A methionine on a short helix marks this site on the target, a rhodanese-like domain-containing protein from Terriglobales. Around it lie a histidine, a serine-bearing loop and a cysteine-bearing loop, with a threonine-serine-glutamine stretch to one side and an aspartate to the other. None of the binders described here was made or assayed, so all structures and effects on binding are computed predictions.

Target sequence: MKTLTVEELVQTLNANGAKPLLFHVGSHMLYVQAHIPGSEYLGASSTSQGIQNLAKRVSDLPKKTAIVLYCGCCPWSHCPNVNPAYDTLRQMGFTNVKVLYLANNFGTDWVDKGYPVAKGD

Starting binder, a 67-residue minibinder: DLSEEELFREFFRHEYAQFLNFLAYYRRRNPGLSDEEWKAMEAALLREFMRYVRADFREELAARRRQ

Predicted structure:
Amino acid sequence: MKTLTVEELVQTLNANGAKPLLFHVGSHMLYVQAHIPGSEYLGASSTSQGIQNLAKRVSDLPKKTAIVLYCGCCPWSHCPNVNPAYDTLRQMGFTNVKVLYLANNFGTDWVDKGYPVAKGD
Amino acid sequence: DLSEEELFREFFRHEYAQFLNFLAYYRRRNPGLSDEEWKAMEAALLREFMRYVRADFREELAARRRQ
Repeated sequence: MKTLTVEELVQTLNANGAKPLLFHVGSHMLYVQAHIPGSEYLGASSTSQGIQNLAKRVSDLPKKTAIVLYCGCCPWSHCPNVNPAYDTLRQMGFTNVKVLYLANNFGTDWVDKGYPVAKGD
Repeated sequence: DLSEEELFREFFRHEYAQFLNFLAYYRRRNPGLSDEEWKAMEAALLREFMRYVRADFREELAARRRQ
């Protein structure tokens, strides 16, 4: 899987230009408690609803669309949701998909660093 | 061929593991809470968690029927 660092994503979000689509692919409760502003929640990618919603959401987008996936609970290497989401998008032909690298979890690596946070649905 | 109850149990188990990780983080972030304050906060978070789990499971059943 291709990854990007927290610092790289922050730089991208602060820059002039097109921003990536941001998908939180983990637990709904975790999304509600804290997510990157502008993120969409389509259901956990370990579930049928999450994969169906993701596929539907991107079905009419250009295959070069920049997409970033992240999950809130755990290191990216232990998250059960990022692999199914990444694989689904790659199988659909998307070529610019990256997973946000979280060494610990979203709380520690994003929220506690003071980066912008949104709450709620 | 899993029953609705068996599907819910698997769905809940997966979600609950993530919720426990979140609780551990949330407690670490709030070290000044007394045991009583933590119990109240944990209970409130669990109620909210259960509300989302029940709603999301309903959507999952609908999604499986659309397949």

The binder laid two helices across the site. From the first, Glu15 hydrogen-bonded to the target's Ser27, Phe22 rested on its Leu30 and Gln33, and Tyr25 and Arg29 reached its Asp112. From the second, Glu48, Phe49 and Tyr52 gathered around the target's Met29, while Glu60 met its Thr47, Ser48 and Gln49. Each step made several replacements in the current lead, the best design up to that point, and was judged against it.

The first step, H14S+R29H+E48L, was predicted to impair binding. The binder's Arg29 had formed a salt bridge with the target's Asp112. Histidine kept a hydrogen bond there, but it is shorter and mostly uncharged, which may account for the loss. Leucine at binder position 48 lay against the target's Met29 as glutamate had, and position 14 stayed on the fringe of the interface. The starting design remained the current lead.

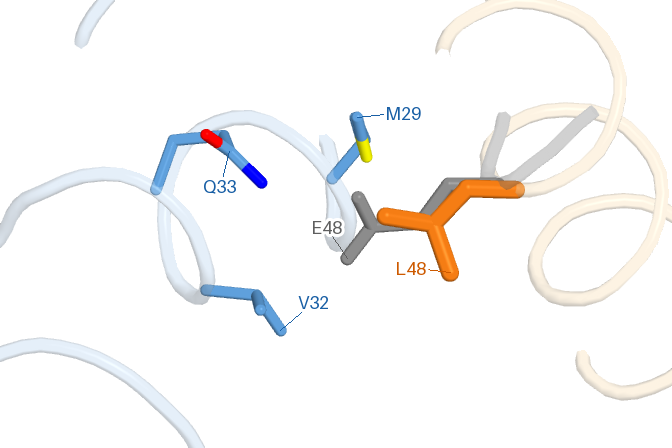
E48L beside the target's Met29, Val32 and Gln33, with the old side chain in gray, the new one in orange and target residues in blue. Here and below, any dashes link polar atoms that lie close in one sampled model; a bond that most other predictions lack is treated as absent in the text.

F11L+F22M brought a large predicted loss. In the binder's first helix, Phe11 had covered the target's Thr47, and Phe22 its Leu30 and Gln33. The variant could not be placed reliably on the target, so its contacts are unknown. Both new side chains are hydrophobic but lack a broad, rigid ring, suggesting that at least one of these sites needs that shape. The pair was dropped.

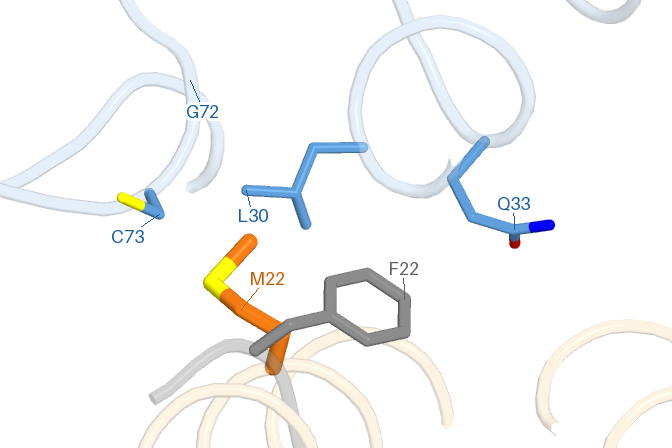
F22M with the target's Leu30, Gln33, Gly72 and Cys73.

With Y25W+E48Q, the modelled interaction got stronger. Tryptophan at binder position 25 kept the tyrosine's hydrogen bonds to the target's Asp112 and Gly107 backbone, and its larger ring also reached Val111. On the second helix, the binder's new Gln48 stayed against the target's Met29 and added a hydrogen bond to the target's Gln33. Either the extra nonpolar contact or the well-placed neutral amide could have been responsible. This variant became the current lead.

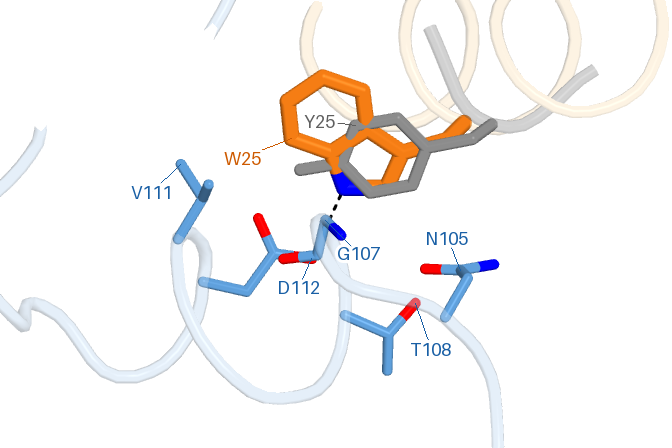
Y25W among the target's Asn105, Gly107, Thr108, Val111 and Asp112.

E15K+E60L+R64A was predicted to be severely damaging. The binder's Glu15 had bonded to the target's Ser27, and its Glu60 to the target's Ser48 side chain and the backbone of Ser48 and Gln49. Binder Arg64 had only grazed the target. No dependable binding arrangement emerged for the variant. Neither lysine nor leucine can accept hydrogen bonds as a carboxylate does, so the missing glutamates were the likeliest cause, and the lead was kept.

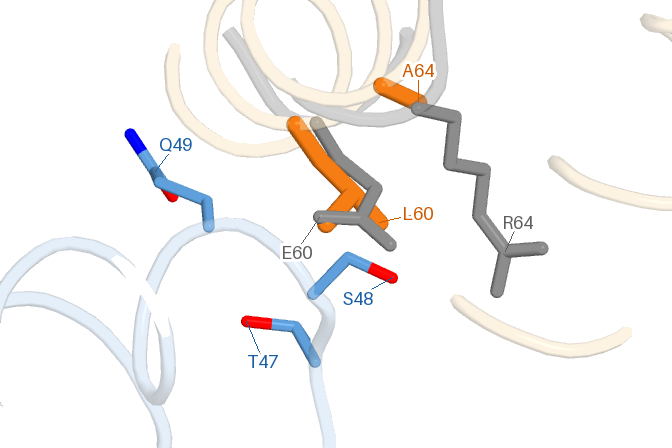
E60L and R64A near the target's Thr47, Ser48 and Gln49, with the variant laid onto the earlier design's pose.

The next step, H14N+N21S, gave a predicted gain. At binder position 21, serine preserved the asparagine's hydrogen bond to the backbone of the target's Cys73 with less bulk. The binder's Asn14 just brushed the target's Ser46, where histidine had made no lasting contact. Elsewhere, the binder's Phe19 and Leu45 settled against the target's Met29, and its Tyr52 gained a hydrogen bond to the target's Asp121. Smaller side chains may have let the helices sit more snugly. Both replacements were carried forward.

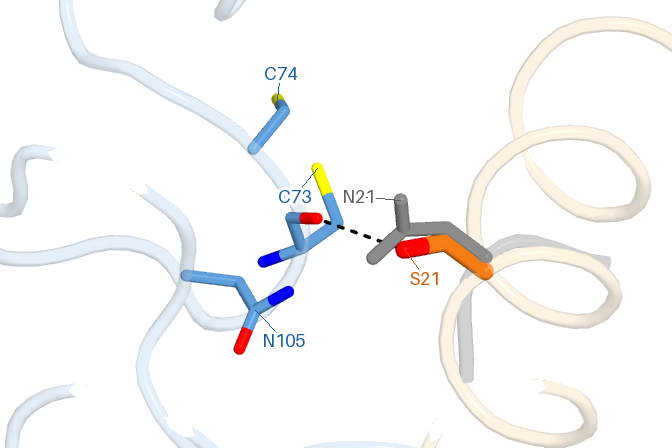
N21S next to the target's Cys73, Cys74 and Asn105.

F19V+R29E was predicted to be harmful. Glutamate at binder position 29 turned the salt bridge with the target's Asp112 into a close approach of two negative charges, the most evident explanation. Valine at binder position 19 still touched the target's Met29, though it offers less surface than phenylalanine. A new contact between the binder's Leu45 and the target's Gln33 did not make up the difference, and the lead stood.

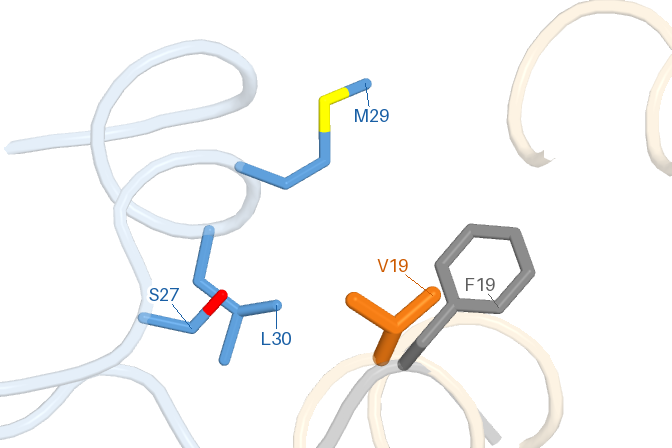
F19V facing the target's Ser27, Met29 and Leu30.

The modelled interaction also got weaker with Q48H+E60D. Histidine at binder position 48 stayed on the target's Met29 but gave up the hydrogen bond to Gln33. Aspartate at binder position 60 still bonded to the backbone of the target's Ser48 and Gln49, yet lost the Ser48 side chain, probably because it is one carbon shorter than glutamate. The bond from the binder's Tyr52 to the target's Asp121 disappeared too. Neither replacement was retained.

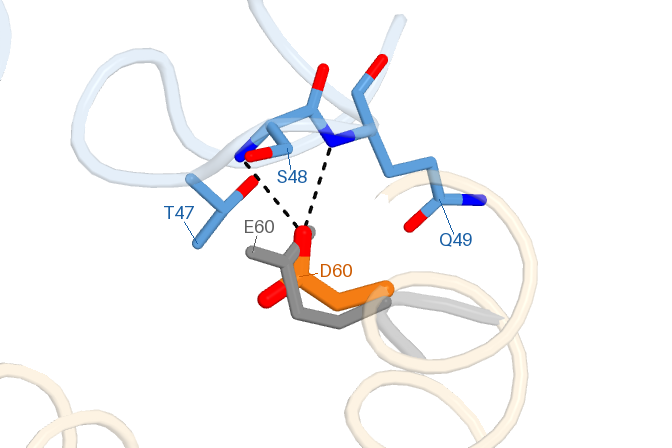
E60D at the target's Thr47, Ser48 and Gln49.

N14R+E60Q was predicted to impair binding sharply. Arginine at binder position 14 was as peripheral as asparagine had been. Glutamine at binder position 60, although the same length as glutamate, lost all its hydrogen bonds to the target's Ser48 and Gln49 and only leaned on Thr47. The binder's Gln18, Leu45 and Tyr52 also shed contacts. Since aspartate had held the backbone bonds and glutamine did not, this stretch seemed to need a carboxylate, which suits the backbone NH groups exposed at the start of a helix. The lead was unchanged.

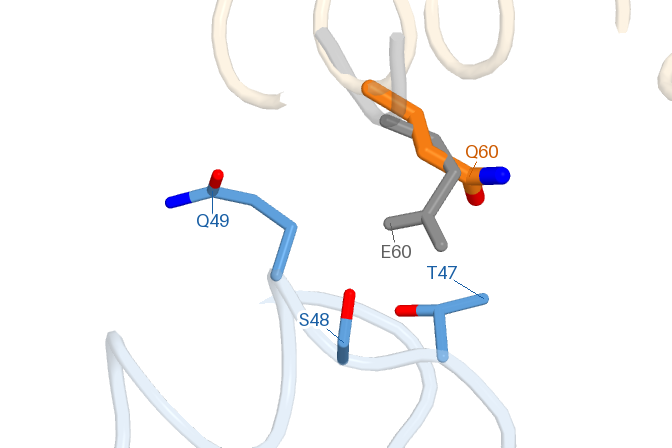
E60Q alongside the target's Thr47, Ser48 and Gln49.

For E15D+R64E, the predicted loss was again large. The binder's shorter Asp15 hardly reached the target's Ser27 and made no hydrogen bond to it. Binder position 64 still only skimmed the target's Ser48, but the nearby Glu60 and Ala63 of the binder lost packing against that region. Putting another acid one helical turn from Glu60 may have unsettled this end of the helix. New contacts from the binder's Asn14 and Phe22 did not compensate, and the variant was set aside.

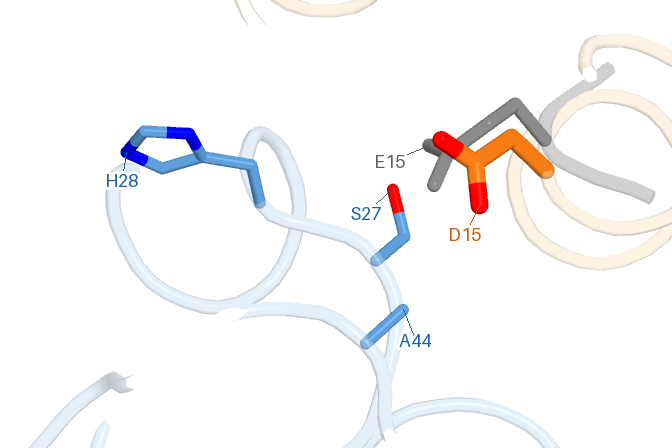
E15D near the target's Ser27, His28 and Ala44.

F49L+R64S was predicted to be damaging. Leucine at binder position 49 still met the target's Met29, though without an aromatic face for the sulfur-bearing side chain. Serine at binder position 64 made no lasting contact, and the binder's Ala63 and Arg66 lost their hydrogen bonds to the target's Gln52, while its Arg28 gained one to the target's Thr108. Arg64 may therefore have supported the helix end despite scarcely touching the target. The lead stayed in place.

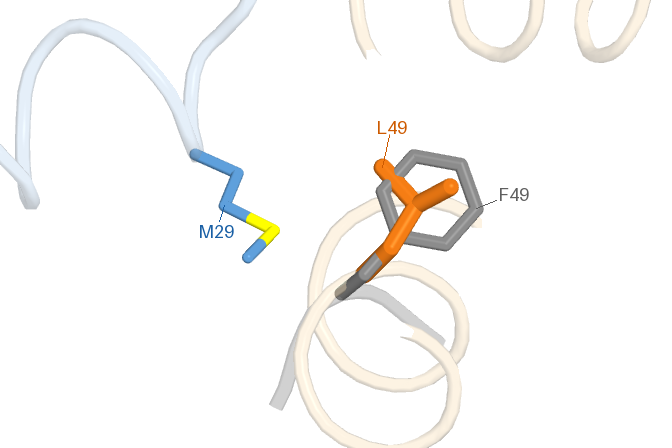
F49L against the target's Met29.

With E15R+Q48L, the modelled interaction got much weaker. The replacements removed the binder groups that had hydrogen-bonded to the target's Ser27 and Gln33, and the complex could not be modelled with confidence. Leucine at binder position 48 had been compatible with a defined complex in the first step, whereas lysine at position 15 had accompanied a similar collapse. That pointed to the positive charge at position 15 as the more probable cause. Both were discarded.

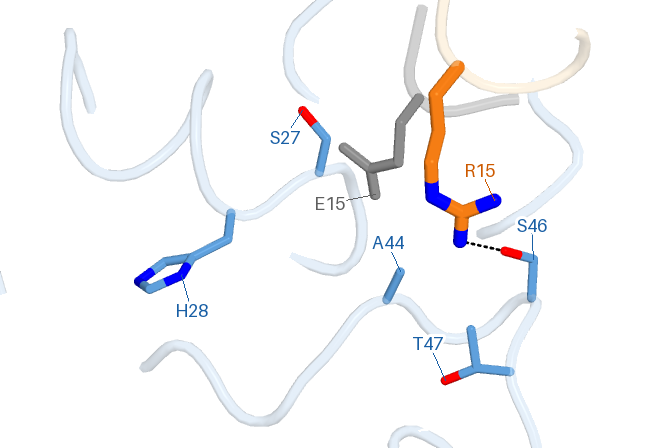
E15R with the target's Ser27, His28, Ala44, Ser46 and Thr47.

F49Y+E59R+R66K was predicted to be very harmful. Tyrosine at binder position 49 kept the contact with the target's Met29, but the far end of the second helix loosened. Arginine at binder position 59 only skirted the target's Gln49, on which glutamate had rested, and lysine at position 66 lost the arginine's bond to the target's Gln52. The binder's Ala63 and Gln67 also lost contacts. This loosening could explain the result, though a cost from the tyrosine's added hydroxyl could not be excluded. The lead was retained.

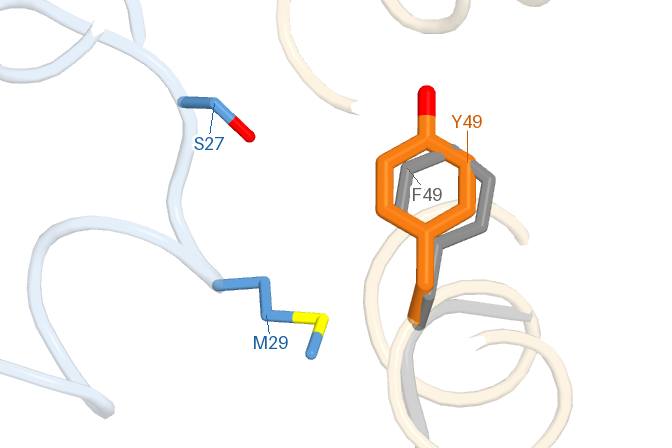
F49Y beside the target's Ser27 and Met29.

A predicted loss followed E15D+L45K. This time the binder's Asp15 did bond to the target's Ser27, but without the packing that glutamate had supplied. Lysine at binder position 45 stayed against the target's Met29 and added a hydrogen bond to Gln33. However, the binder's Tyr52 slipped off that methionine, and its Ala63 left the target's Ser48 and Gln52. The new bond apparently did not repay the poorer fit elsewhere, and the variant was not adopted.

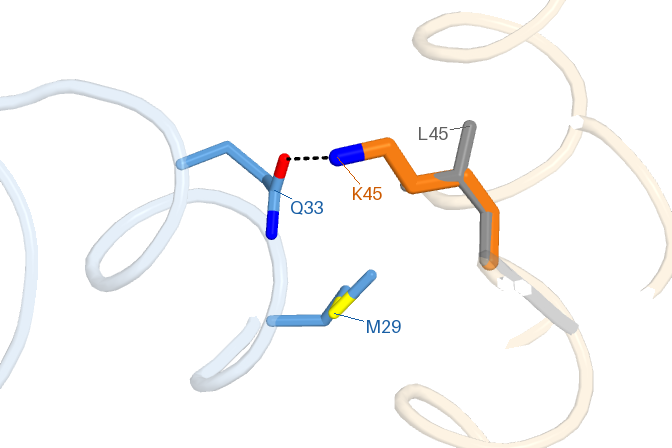
L45K near the target's Met29 and Gln33.

Q18T+R29I was predicted to impair binding greatly. The binder's Gln18 had stretched across the target's Ser27, Leu30 and Cys73, bonding to the Ser27 backbone. The shorter threonine touched Leu30 and Cys73 but no longer reached Ser27. Isoleucine at binder position 29 could form no salt bridge with the target's Asp112, and the binder's Glu15, Ser21 and Trp25 each lost contact too. Both new residues are beta-branched and less suited to a helix, which may have compounded the loss. The lead held.

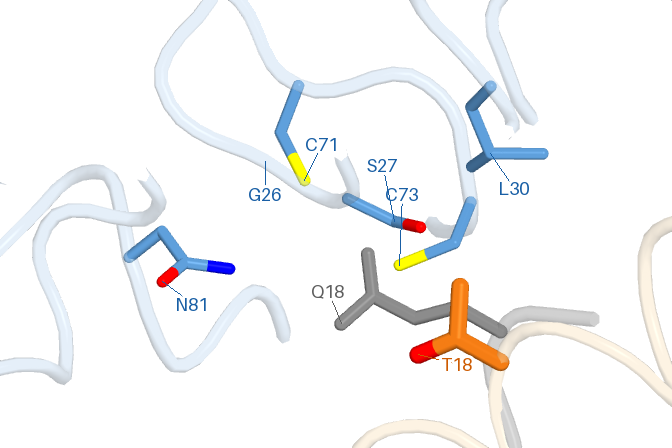
Q18T among the target's Gly26, Ser27, Leu30, Cys71, Cys73 and Asn81.

L20R+P31A+L46M was predicted to be advantageous. Binder positions 20 and 46 lay in the first and second helices, and position 31 in the loop between them. None made a lasting contact with the target before or after, so the contacts did not explain the gain. An effect on the binder's own fold was possible. This variant became the current lead.

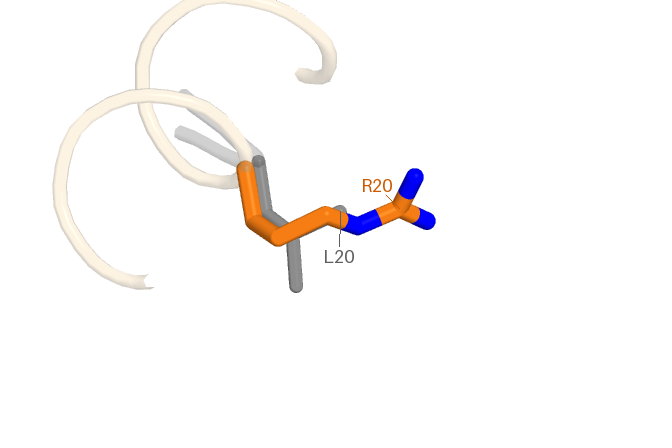
L20R on the binder, with no target residue close enough to be drawn.

D1G+R29K+E59A was predicted to be tolerated, leaving binding about the same. Lysine at binder position 29 kept the salt bridge to the target's Asp112, consistent with positive charge being what mattered there. The binder's first residue stayed clear of the target, and alanine at its position 59 retained only a glancing contact with the target's Gln49. The binder's Asp56 and Ala63 also gave up some contact, at no evident net cost. With nothing gained, the lead was kept.

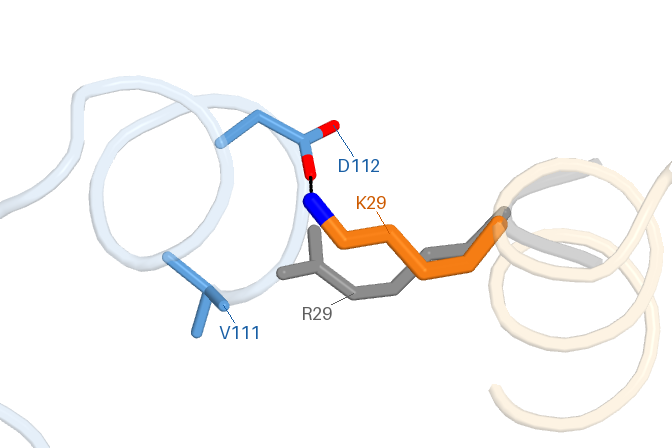
R29K by the target's Val111 and Asp112.

The best design overall carried H14N+L20R+N21S+Y25W+P31A+L46M+E48Q. Its interface was modelled with confidence, and it was predicted to bind far better than the starting design.

Final sequence: DLSEEELFREFFRNEYAQFRSFLAWYRRRNAGLSDEEWKAMEAALMRQFMRYVRADFREELAARRRQ

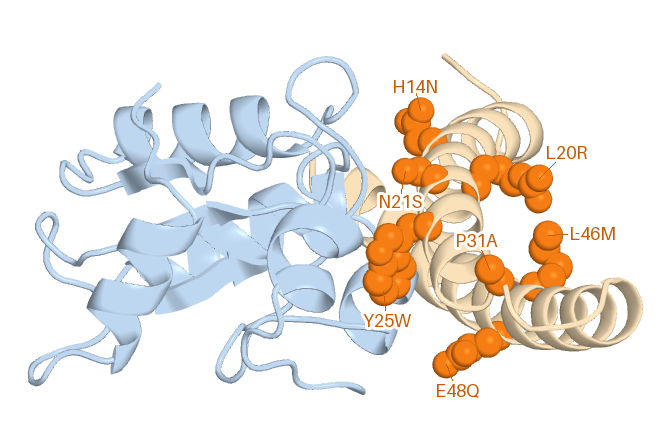
The whole final complex, with the target in pale blue, the binder in pale orange and the side chains that differ from the start as orange spheres.

Because replacements always came in groups, the preferences at single positions are inferences. The predictions favor a binder that surrounds the target's Met29 with nonpolar and aromatic side chains, here Phe19, Leu45, Phe49 and Tyr52, while its Phe11 and Phe22 cover the target's Thr47 and Leu30. They favor glutamates at binder positions 15 and 60, facing the target's Ser27 and its Ser48 and Gln49 backbone, and glutamines at binder positions 18 and 48, bonding to the target's Ser27 backbone and Gln33. A small hydrogen-bonding residue at binder position 21 suits the target's Cys73. Near the target's Val111 and Asp112, they favor tryptophan at binder position 25 and arginine or lysine at position 29. They weigh against shortening either glutamate or removing its negative charge, giving up the positive charge opposite the target's Asp112, trading the interface phenylalanines for smaller side chains, and loosening the end of the second helix from the target's Ser48 and Gln52.